# Nanobody edits against holo-[acyl-carrier-protein] synthase

The target is holo-[acyl-carrier-protein] synthase from Actinomycetota, possibly one domain of it.

Target sequence: MTPGWPELPAAGRLFGLGIDVIAAERIGRLLERQPAACERLFSAQERAYCDGFAAPYPHYAARFAAKEAVGKALGIGIIGFVWRDIEVLSGGKPLVALHGGVADVARRLGVTRVELSLSHTAGMAYAVAAALKEDADV

Starting nanobody, numbered sequentially along the chain: QVQLVESGGGLVQVGGSLRLSCVVSGSVLDNNIMGWYRQAPGKRREMVADITYDGNTKYAGSVKGRFTISRDNAKKTSYLQMNNVKPEDTGVYYCRLLALFEYWGQGTQVTVSS

Here is the predicted structure of the unmutated complex.
């Protein structure tokens, strides 16, 4: 806690938390063996962002881990959701856009914000997701 | 609550120009994508242009070189500059904001007359 505290939601609570870790090399093997999987798993925006790096696989792995972490934070798990329904937005701090069935679940749960932190080092990609909901309307 | 309001639509002659604006009101995450879509009578809504928060753009092939999307993040506004318009550009133009959820404006009519 510090003077000039970062702006946090004035009201809101943690609904769920998720973490995932995956080796970049595992994602690399998947995409090399099954190029069509790239389009199933990642949006065009995500692919364009990742492909802009000299070593794209750590960035793909981070987005894959992010989708798993978000699913865990929402309590959905991996079964039955479309991977591209969880999209990592580029152009600043990584943020999450939700689509389709995942967006429907998040709305029903009252989730209004998903905070995402991504990192990759030593061949591993890490993602932490926090789903936040606003308290009852006053 | 998040609302999107389009303006600037109307009648324009073939070969002319028109500028659309979309203002976002309400609280919205900074890292978002704004875009413009259009729908002609009897056709599906199609993407026209997208712009990321940091300014990267994409265009439909049918408008590339004629239309320019831009944004002013401080004003929470996107712009679509339509130059050298053609009859096939006629339709309802919708603003799109992609943040945690997807939001749409109500649409603004653009009619290209010969």
């Amino acid at each position: 806690m510090t003077p000039g505290w970062p702006e946090l939601p004035a009201a809101g609570r943690l609904f769920g938390l998720g973490i995932d870790v995956i080796a970049a090399e595992r994602i690399g093997r998947l995409l090399e063996r099954q190029p069509a999987a790239c389009e199933r798993l990642f949006s065009a925006q995500e692919r364009a962002y990742c492909d802009g790096f000299a070593a794209p696989y750590p960035h793909y792995a981070a987005r894959f881990a992010a989708k798993e972490a978000v699913g865990k934070a929402l309590g959905i798990g991996i079964i039955g959701f479309v991977w591209r329904d969880i999209e990592v937005l580029s152009g600043g701090k990584p943020l999450v856009a939700l689509h389709g069935g995942v967006a429907d679940v998040a709305r029903r749960l009252g989730v209004t914000r998903v905070e995402l932190s991504l990192s990759h080092t030593a061949g591993m990609a890490y993602a932490v997701a926090a789903a936040l909901k606003e308290d009852a309307d006053v | 609550q998040v609302q999107l309001v389009e303006s600037g639509g109307g009648l324009v002659q073939v070969g002319g120009s028109l500028r659309l604006s979309c203002v976002v009101s309400g609280s919205v995450l900074d890292n978002n994508i704004m875009g413009w879509y259009r729908q002609a009578p009897g056709k599906r809504r199609e993407m026209v242009a997208d712009i990321t928060y940091d300014g990267n753009t994409k265009y439909a092939g049918s408008v590339k070189g004629r239309f320019t999307i831009s944004r002013d993040n401080a004003k929470k506004t996107s712009y679509l500059q339509m130059n050298n318009v053609k009859p096939e550009d006629t339709g309802v133009y919708y603003c799109r904001l992609l943040a945690l959820f997807e939001y749409w404006g109500q649409g603004t009519q653009v009619t290209v007359s010969s």

All structures here are computed models, and each outcome is a predicted change in binding that nobody has measured.

Trial 1. The edits were N31W/D54L/F101L, made on the starting design. The variant ranked far lower, so the starting design remained the best so far. In CDR1, the side chain of Asn31 had hydrogen-bonded to the backbone of the target's Leu89 and Lys93 and rested on Leu89 and Leu95. Asp54 in CDR2 had lain against the target's Gly91, and Phe101 in CDR3 against Ala103, Ala106 and Arg107. The variant could not be placed reliably, so its new contacts are unknown. One possible reason is that Leu101 has no aromatic ring to offer Arg107.

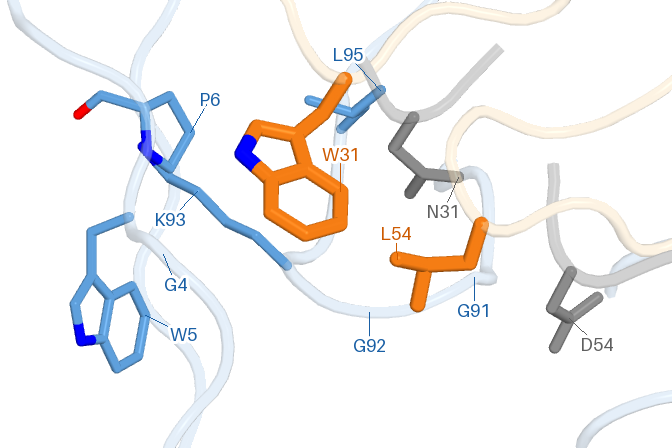
Close-up of N31W and D54L near the target's Gly91, Lys93 and Leu95, with the old side chains gray, the new ones orange and the target's residues blue. Each close-up shows one of several predicted models, with close polar atoms joined by dashes; the description keeps to bonds found in a majority of the models.

Trial 2. N31W/L98I/A99W went onto the same starting design. Predicted binding was much weaker, and the variant was dropped. Besides the Asn31 contacts, the edits altered two CDR3 residues: Leu98, which had sat on the target's Ala97 and His99, and Ala99, which had only grazed the strand residues Leu89, Val96, Ala97 and Leu98. No trustworthy pose came back. Trp99 is far bulkier than alanine and may have crowded that strand, though the three edits cannot be separated.

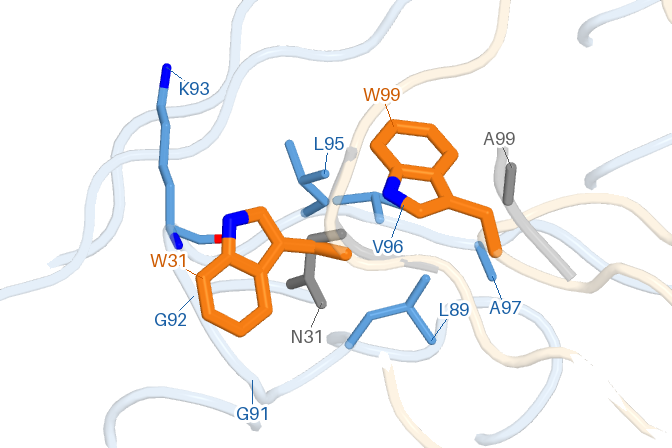
Close-up of N31W and A99W, with the variant laid onto the earlier design's pose, near the target's Leu89, Lys93, Leu95 and Val96.

Trial 3. This variant carried D30N/N31K. It also carried Y53K, in CDR2. It ranked lower, and the starting design was kept. Asp30 had lightly touched the target's Leu95, and Asn30 held no steady contact; position 53 had none before or after. Lys31 gave up Asn31's hydrogen bonds and its contact with Leu89 and Leu95. It lay against the target's Lys93, a like charge, while forming a salt bridge with Glu115. The lost nonpolar contact with the two leucines may have outweighed that new pairing.

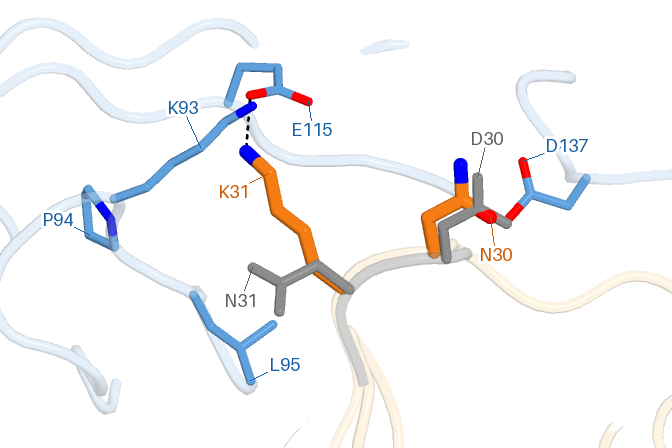
Close-up of N31K and D30N, with the old binder laid onto the new pose, near the target's Lys93, Leu95 and Glu115.

Trial 4. With N31F/L100F/F101I, the variant was predicted to weaken binding greatly, and the best design so far did not change. Leu100, in CDR3, had rested on the target's Val96, Leu98, Thr112, Arg113 and Val114, while its backbone hydrogen-bonded with the backbone of Leu98. Phe101 had covered Ala103, Ala106 and Arg107. The model offered no dependable replacement for these contacts. Ile101 is nonpolar like phenylalanine but lacks the aromatic ring, which may have mattered beside Arg107.

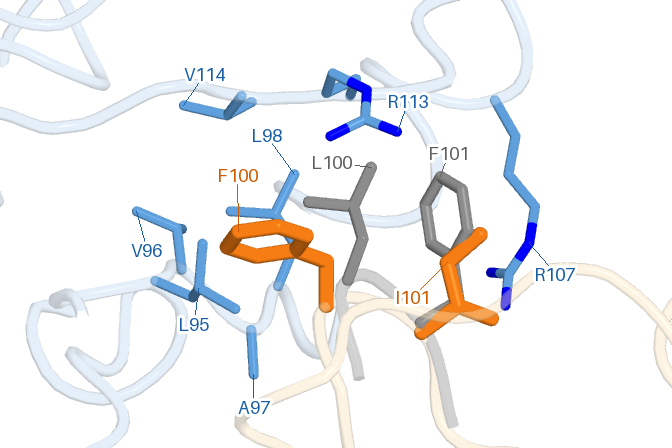
Close-up of L100F and F101I, with the variant laid onto the earlier design's pose, near the target's Val96, Leu98, Arg107 and Val114.

Trial 5. K58H/R96K/L98G were the next edits to the starting design. The result ranked far lower and was not carried forward. Lys58 in CDR2 had only brushed the target's Gln45, and Arg96 in CDR3 had only brushed His99. Leu98 had done more, resting on Ala97 and His99. The variant's position was too uncertain to read. Glycine has no side chain with which to replace Leu98's nonpolar contact, a likely part of the loss.

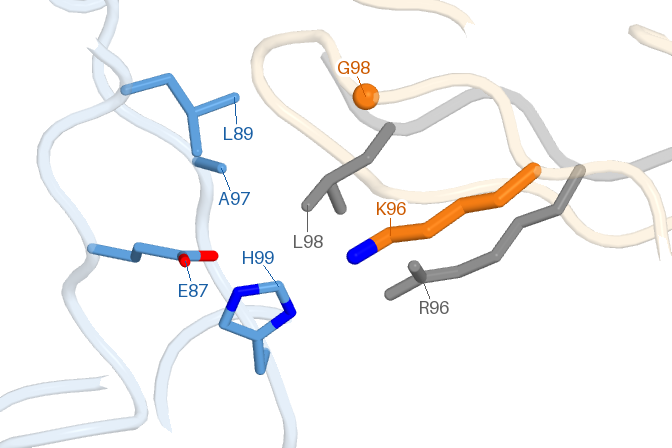
Close-up of L98G and R96K near the target's Glu87, Leu89, Ala97 and His99.

Trial 6. The edits D30I/Y53W/L100W gave much weaker predicted binding, leaving the starting design in place. Asp30 had made slight contact with the target's Leu95, and Tyr53 had made none that was steady. Leu100 was the main contact altered, with its broad contact from Val96 to Val114 and its backbone pairing with the target's Leu98. No reliable pose shows where Trp100 went. Its large double ring may have been too big for the space leucine had filled.

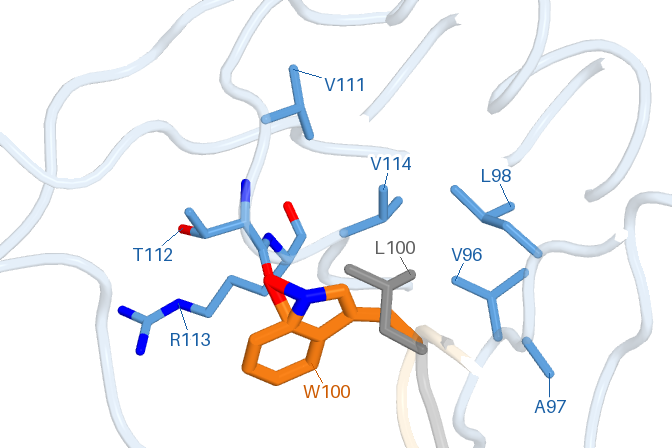
Close-up of L100W near the target's Val96, Leu98, Val111, Thr112, Arg113 and Val114.

Trial 7. L100M/F101Y/E102W changed three neighbours in CDR3. The variant ranked far lower, and the starting design stayed the best so far. Leu100 and Phe101 had supplied the contacts already described, and Glu102 had lightly touched the target's Arg107. The new arrangement was not modelled with confidence. Trp102 removed a negative charge near the positive Arg107, which may have contributed, but nothing here singles out one edit.

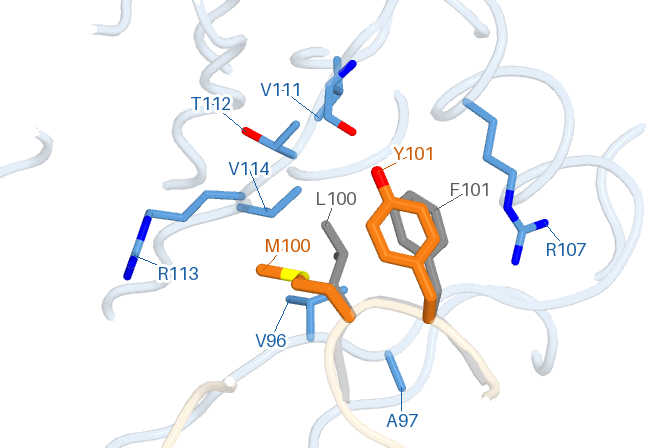
Close-up of L100M and F101Y, with the variant laid onto the earlier design's pose, near the target's Val96, Arg107, Val111 and Arg113.

Trial 8. Under Y53Q/K58L/L98S, predicted binding was weaker, and the variant was set aside. This time the contacts could be read. Gln53 had no steady contact, like Tyr53 before it. Leu58 gained firm contact with the target's Gln45, which Lys58 had only brushed. Ser98, however, lost His99 and kept just a light touch on Leu89 and Ala97. Serine is smaller and more polar than leucine, so it probably could not make up the nonpolar contact.

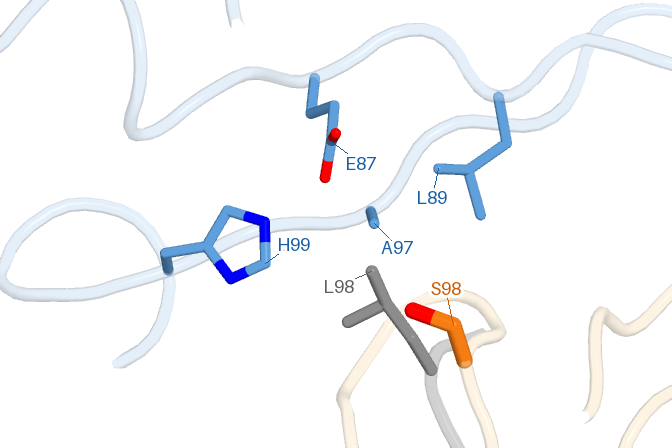
Close-up of L98S near the target's Glu87, Leu89, Ala97 and His99.

Trial 9. L29F/K58I/L100E were made on the starting design. They were predicted to weaken binding by a large margin and were not kept. Leu29 in CDR1 had rested on the target's Leu95, Lys58 had brushed Gln45, and Leu100 had covered the stretch from Val96 to Val114. No usable pose was obtained. Glu100 would bring a negative charge to a place where leucine had met the nonpolar Val96, Leu98 and Val114, a plausible cost.

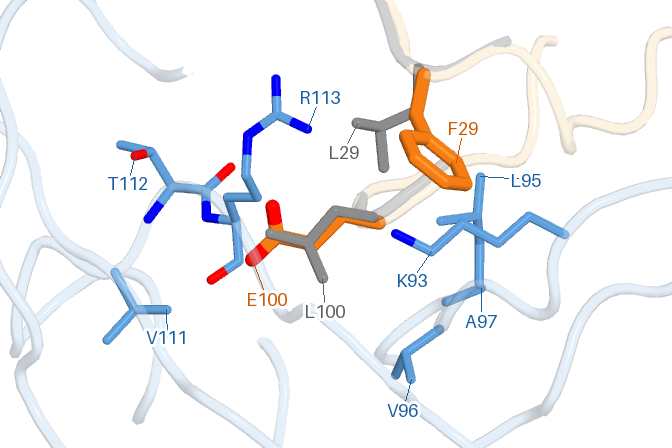
Close-up of L100E and L29F, with the variant laid onto the earlier design's pose, near the target's Leu95, Val96, Val111 and Arg113.

Trial 10. The variant N31L/R96Y/L100F ranked lower, and the starting design held its place. Phe100 kept all of Leu100's contacts, including the backbone pairing with the target's Leu98, and added Val111. Tyr96 brushed His99 just as Arg96 had. Glu102, unedited, gained a hydrogen bond to His99 and rested against it. Leu31 lost steady contact with the target altogether. A nonpolar side chain could not replace Asn31's hydrogen bonds, which may explain the drop despite the gains.

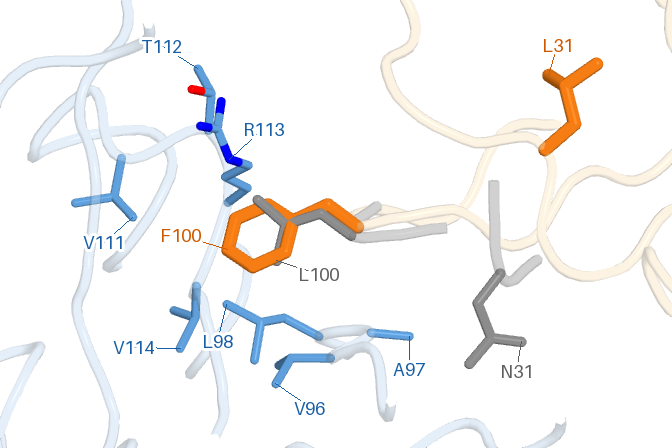
Close-up of L100F and N31L near the target's Val96, Leu98, Val111, Arg113 and Val114.

Trial 11. L98A/L100I/F101D replaced three of the CDR3 residues that touched the target. Predicted binding became much weaker, and nothing was carried forward. The old side chains had together covered Ala97 and His99, the strand residues around Leu98 and Thr112, and the helix residues Ala103, Ala106 and Arg107. The variant had no reliable placement. Asp101 might suit the charge of Arg107, but it is small and polar, a poor substitute for phenylalanine beside two alanines.

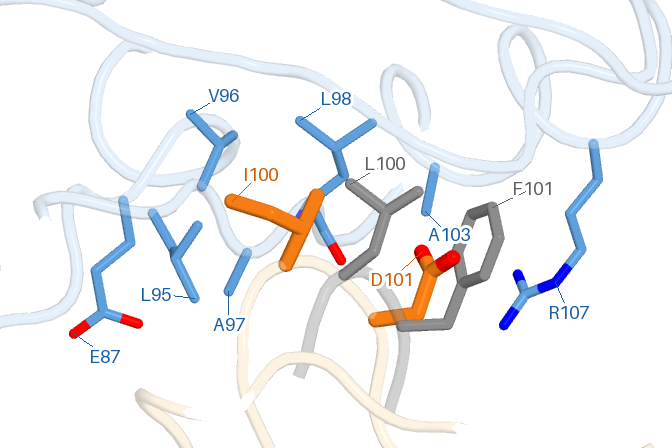
Close-up of L100I and F101D, with the variant laid onto the earlier design's pose, near the target's Val96, Leu98, Ala103 and Arg107.

Trial 12. Here L100F/F101Q/E102W were combined. The variant ranked far lower than the starting design, which was retained. Leu100 and Phe101 had been broad contacts, and Glu102 a light one at the target's Arg107. The modelled pose was not trustworthy. Gln101 is polar and has no aromatic ring, so it probably could not reproduce Phe101's contact with the helix. How much each of the other edits cost is unclear.

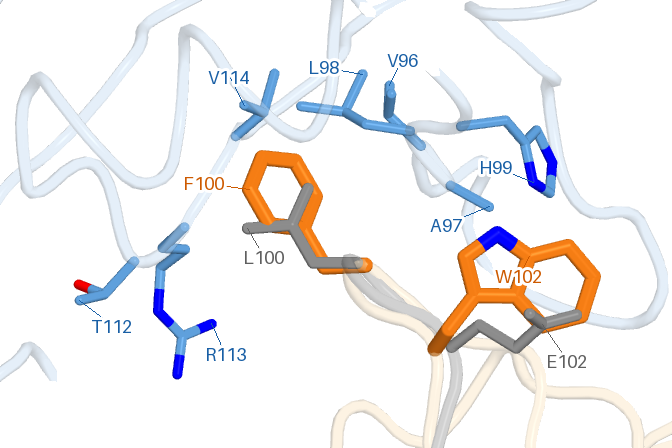
Close-up of L100F and E102W, with the variant laid onto the earlier design's pose, near the target's Val96, Leu98, His99 and Arg113.

Trial 13. L29P/L98F/L100F were predicted to weaken binding strongly, so the best design so far was again unchanged. Leu29 had touched the target's Leu95, Leu98 had touched Ala97 and His99, and Leu100 had spread over five residues from Val96 to Val114. What replaced these contacts could not be modelled with confidence. Two phenylalanines in place of two leucines add considerable bulk, and the loop may not have accommodated both.

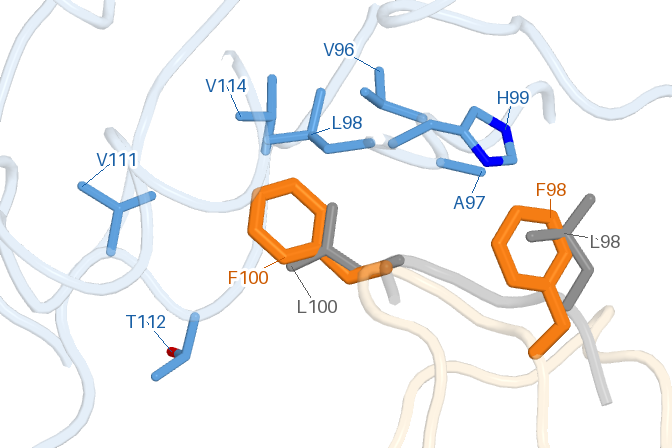
Close-up of L100F and L98F near the target's Val96, Ala97, His99, Val111 and Val114.

Trial 14. N31M/A99Y/F101Y left the variant ranked about level with the starting design, which was kept. Met31 lost Asn31's steady contacts. Tyr99 rested on the target's Leu95, and Tyr101 kept Phe101's contacts with Ala103, Ala106 and Arg107 while its side chain added hydrogen bonds to the backbone of Ala106, Arg107 and Val111. The whole pose shifted, and the backbone of Leu100 paired with that of Val96. Gains in CDR3 may simply have offset the loss in CDR1.

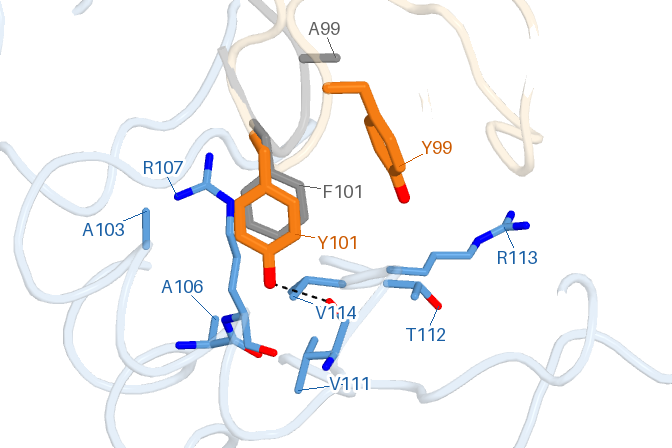
Close-up of F101Y and A99Y near the target's Ala103, Ala106, Arg107, Val111 and Arg113.

Trial 15. N31R/I33W/D54S went onto the starting design. The variant ranked higher and became the best design so far. Arg31 lost Asn31's hydrogen bonds but lay against the target's Lys93 and Leu95, despite the like charge of Lys93. Trp33 rested firmly on Gln45 and Leu89, which Ile33 had only brushed. Ser54 touched Gly91 more lightly than Asp54 had. The larger surface of tryptophan is a likely source of the gain, though the edits were not tested apart.

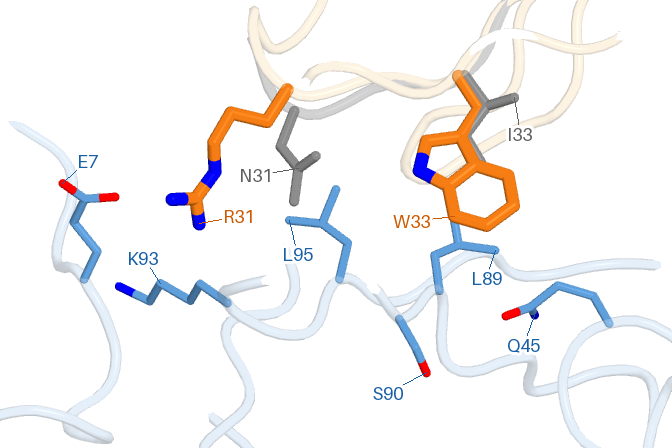
Close-up of N31R and I33W, with the old binder laid onto the new pose, near the target's Glu7, Gln45, Leu89, Lys93 and Leu95.

Trial 16. Onto this new best design, with Arg31, Trp33 and Ser54, went W33G/S54R/F101L. Predicted binding was much weaker, and the edits were discarded. Trp33 had held the target's Gln45 and Leu89, Ser54 had lightly touched Gly91, and Phe101 had held Ala103, Ala106 and Arg107. No dependable pose emerged. Gly33 removes the entire tryptophan side chain, which probably accounts for some of the loss, while Leu101 gives up an aromatic ring as well.

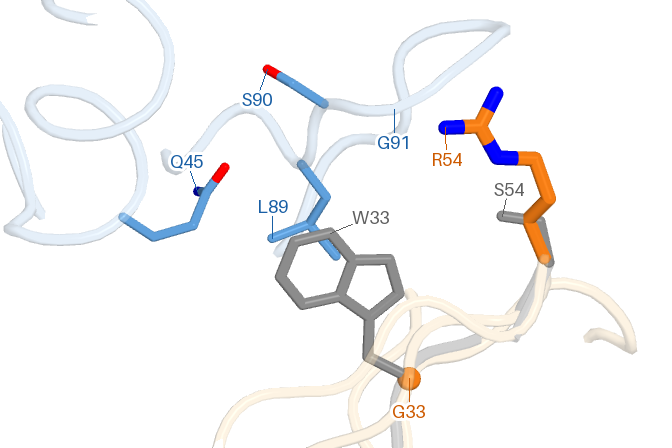
Close-up of S54R and W33G, with the variant laid onto the earlier design's pose, near the target's Gln45, Leu89, Ser90 and Gly91.

Trial 17. L29S/S54D/F101Y were made on the design from trial 15. This variant ranked higher again and replaced it as the best so far. Ser29 lost the contact that Leu29 had been making with the target's Arg113. Asp54, the original residue restored, touched Gly91 as lightly as serine had. Tyr101 kept Phe101's contacts with Ala103, Ala106 and Arg107, and its side chain hydrogen-bonded to the backbone of Ala106, Arg107 and Val111. Those added polar contacts probably helped, but the edits came together.

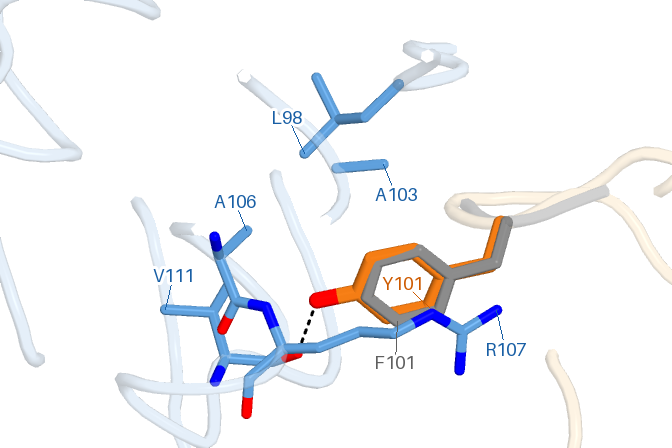
Close-up of F101Y near the target's Leu98, Ala103, Ala106, Arg107 and Val111.

Trial 18. R31Y/N32F/L98Y were tried on the design from trial 17. The variant ranked far lower, and that design stayed the best. In it, Arg31 had formed a salt bridge with the target's Glu7 while resting on Lys93 and Leu95. Tyr31 kept a hydrogen bond to Glu7 and lay against all three residues, but lost the charge pairing. Phe32 touched Leu95 as lightly as Asn32 had. Tyr98 kept Leu89 but lost Ala97. The lost opposite charge may have hurt, yet the contacts do not fully explain so large a drop.

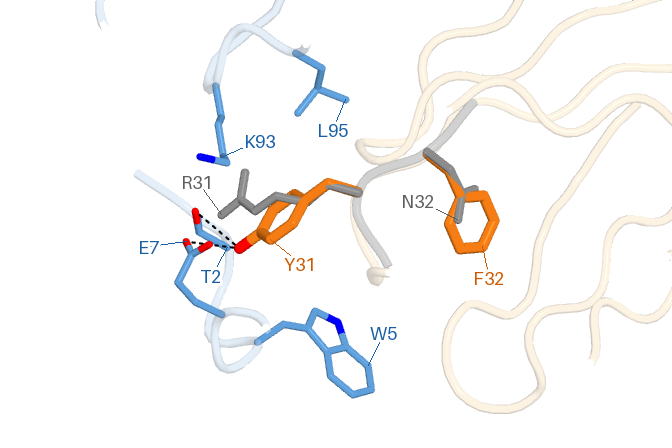
Close-up of R31Y and N32F near the target's Glu7, Lys93 and Leu95.

The overall best is therefore the design from trial 17, which differs from the start by L29S/N31R/I33W/F101Y. It ranked far higher than the starting design, and its modelled interface is moderately confident.

Final sequence: QVQLVESGGGLVQVGGSLRLSCVVSGSVSDRNWMGWYRQAPGKRREMVADITYDGNTKYAGSVKGRFTISRDNAKKTSYLQMNNVKPEDTGVYYCRLLALYEYWGQGTQVTVSS

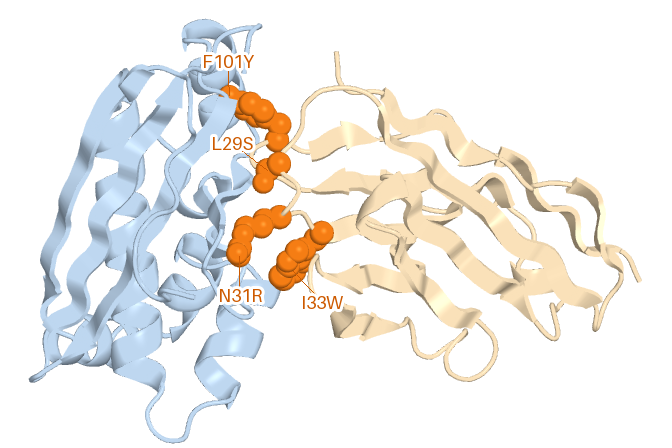
The whole final complex, with the target pale blue, the binder pale orange and the side chains that differ from the start shown as orange spheres.

What this target wants from a binder, as far as the predictions show, is a nonpolar CDR3 centre flanked by aromatic and charged side chains. Leucine is favored at position 100, against the target's Val96, Leu98, Val111 and Val114; every variant that replaced it ranked lower, whether with a larger, reshaped or charged side chain, though always alongside other edits. Leucine is likewise favored at 98, beside Leu89 and Ala97, where smaller and aromatic replacements all came in losing combinations.

Position 101 favors an aromatic residue beside Ala103, Ala106 and Arg107. Tyrosine adds hydrogen bonds to the backbone there, but its combinations ranked far lower, level and higher, so it does not guarantee a gain. Leucine, isoleucine, aspartate and glutamine at 101 appeared only in variants that ranked far lower.

In CDR1, the predictions favor tryptophan at 33, over Gln45 and Leu89, and arginine at 31, where it can pair with Glu7 and reach Leu95. Lysine, leucine and the aromatic residues at 31 all came in losing variants, and methionine in one that ranked level. Position 29 seems to tolerate serine, and position 54 touches the target only lightly in the final design. The predictions advise against shrinking position 33 or disturbing the leucines at 98 and 100. Because edits were always made in groups, the share owed to each residue remains uncertain.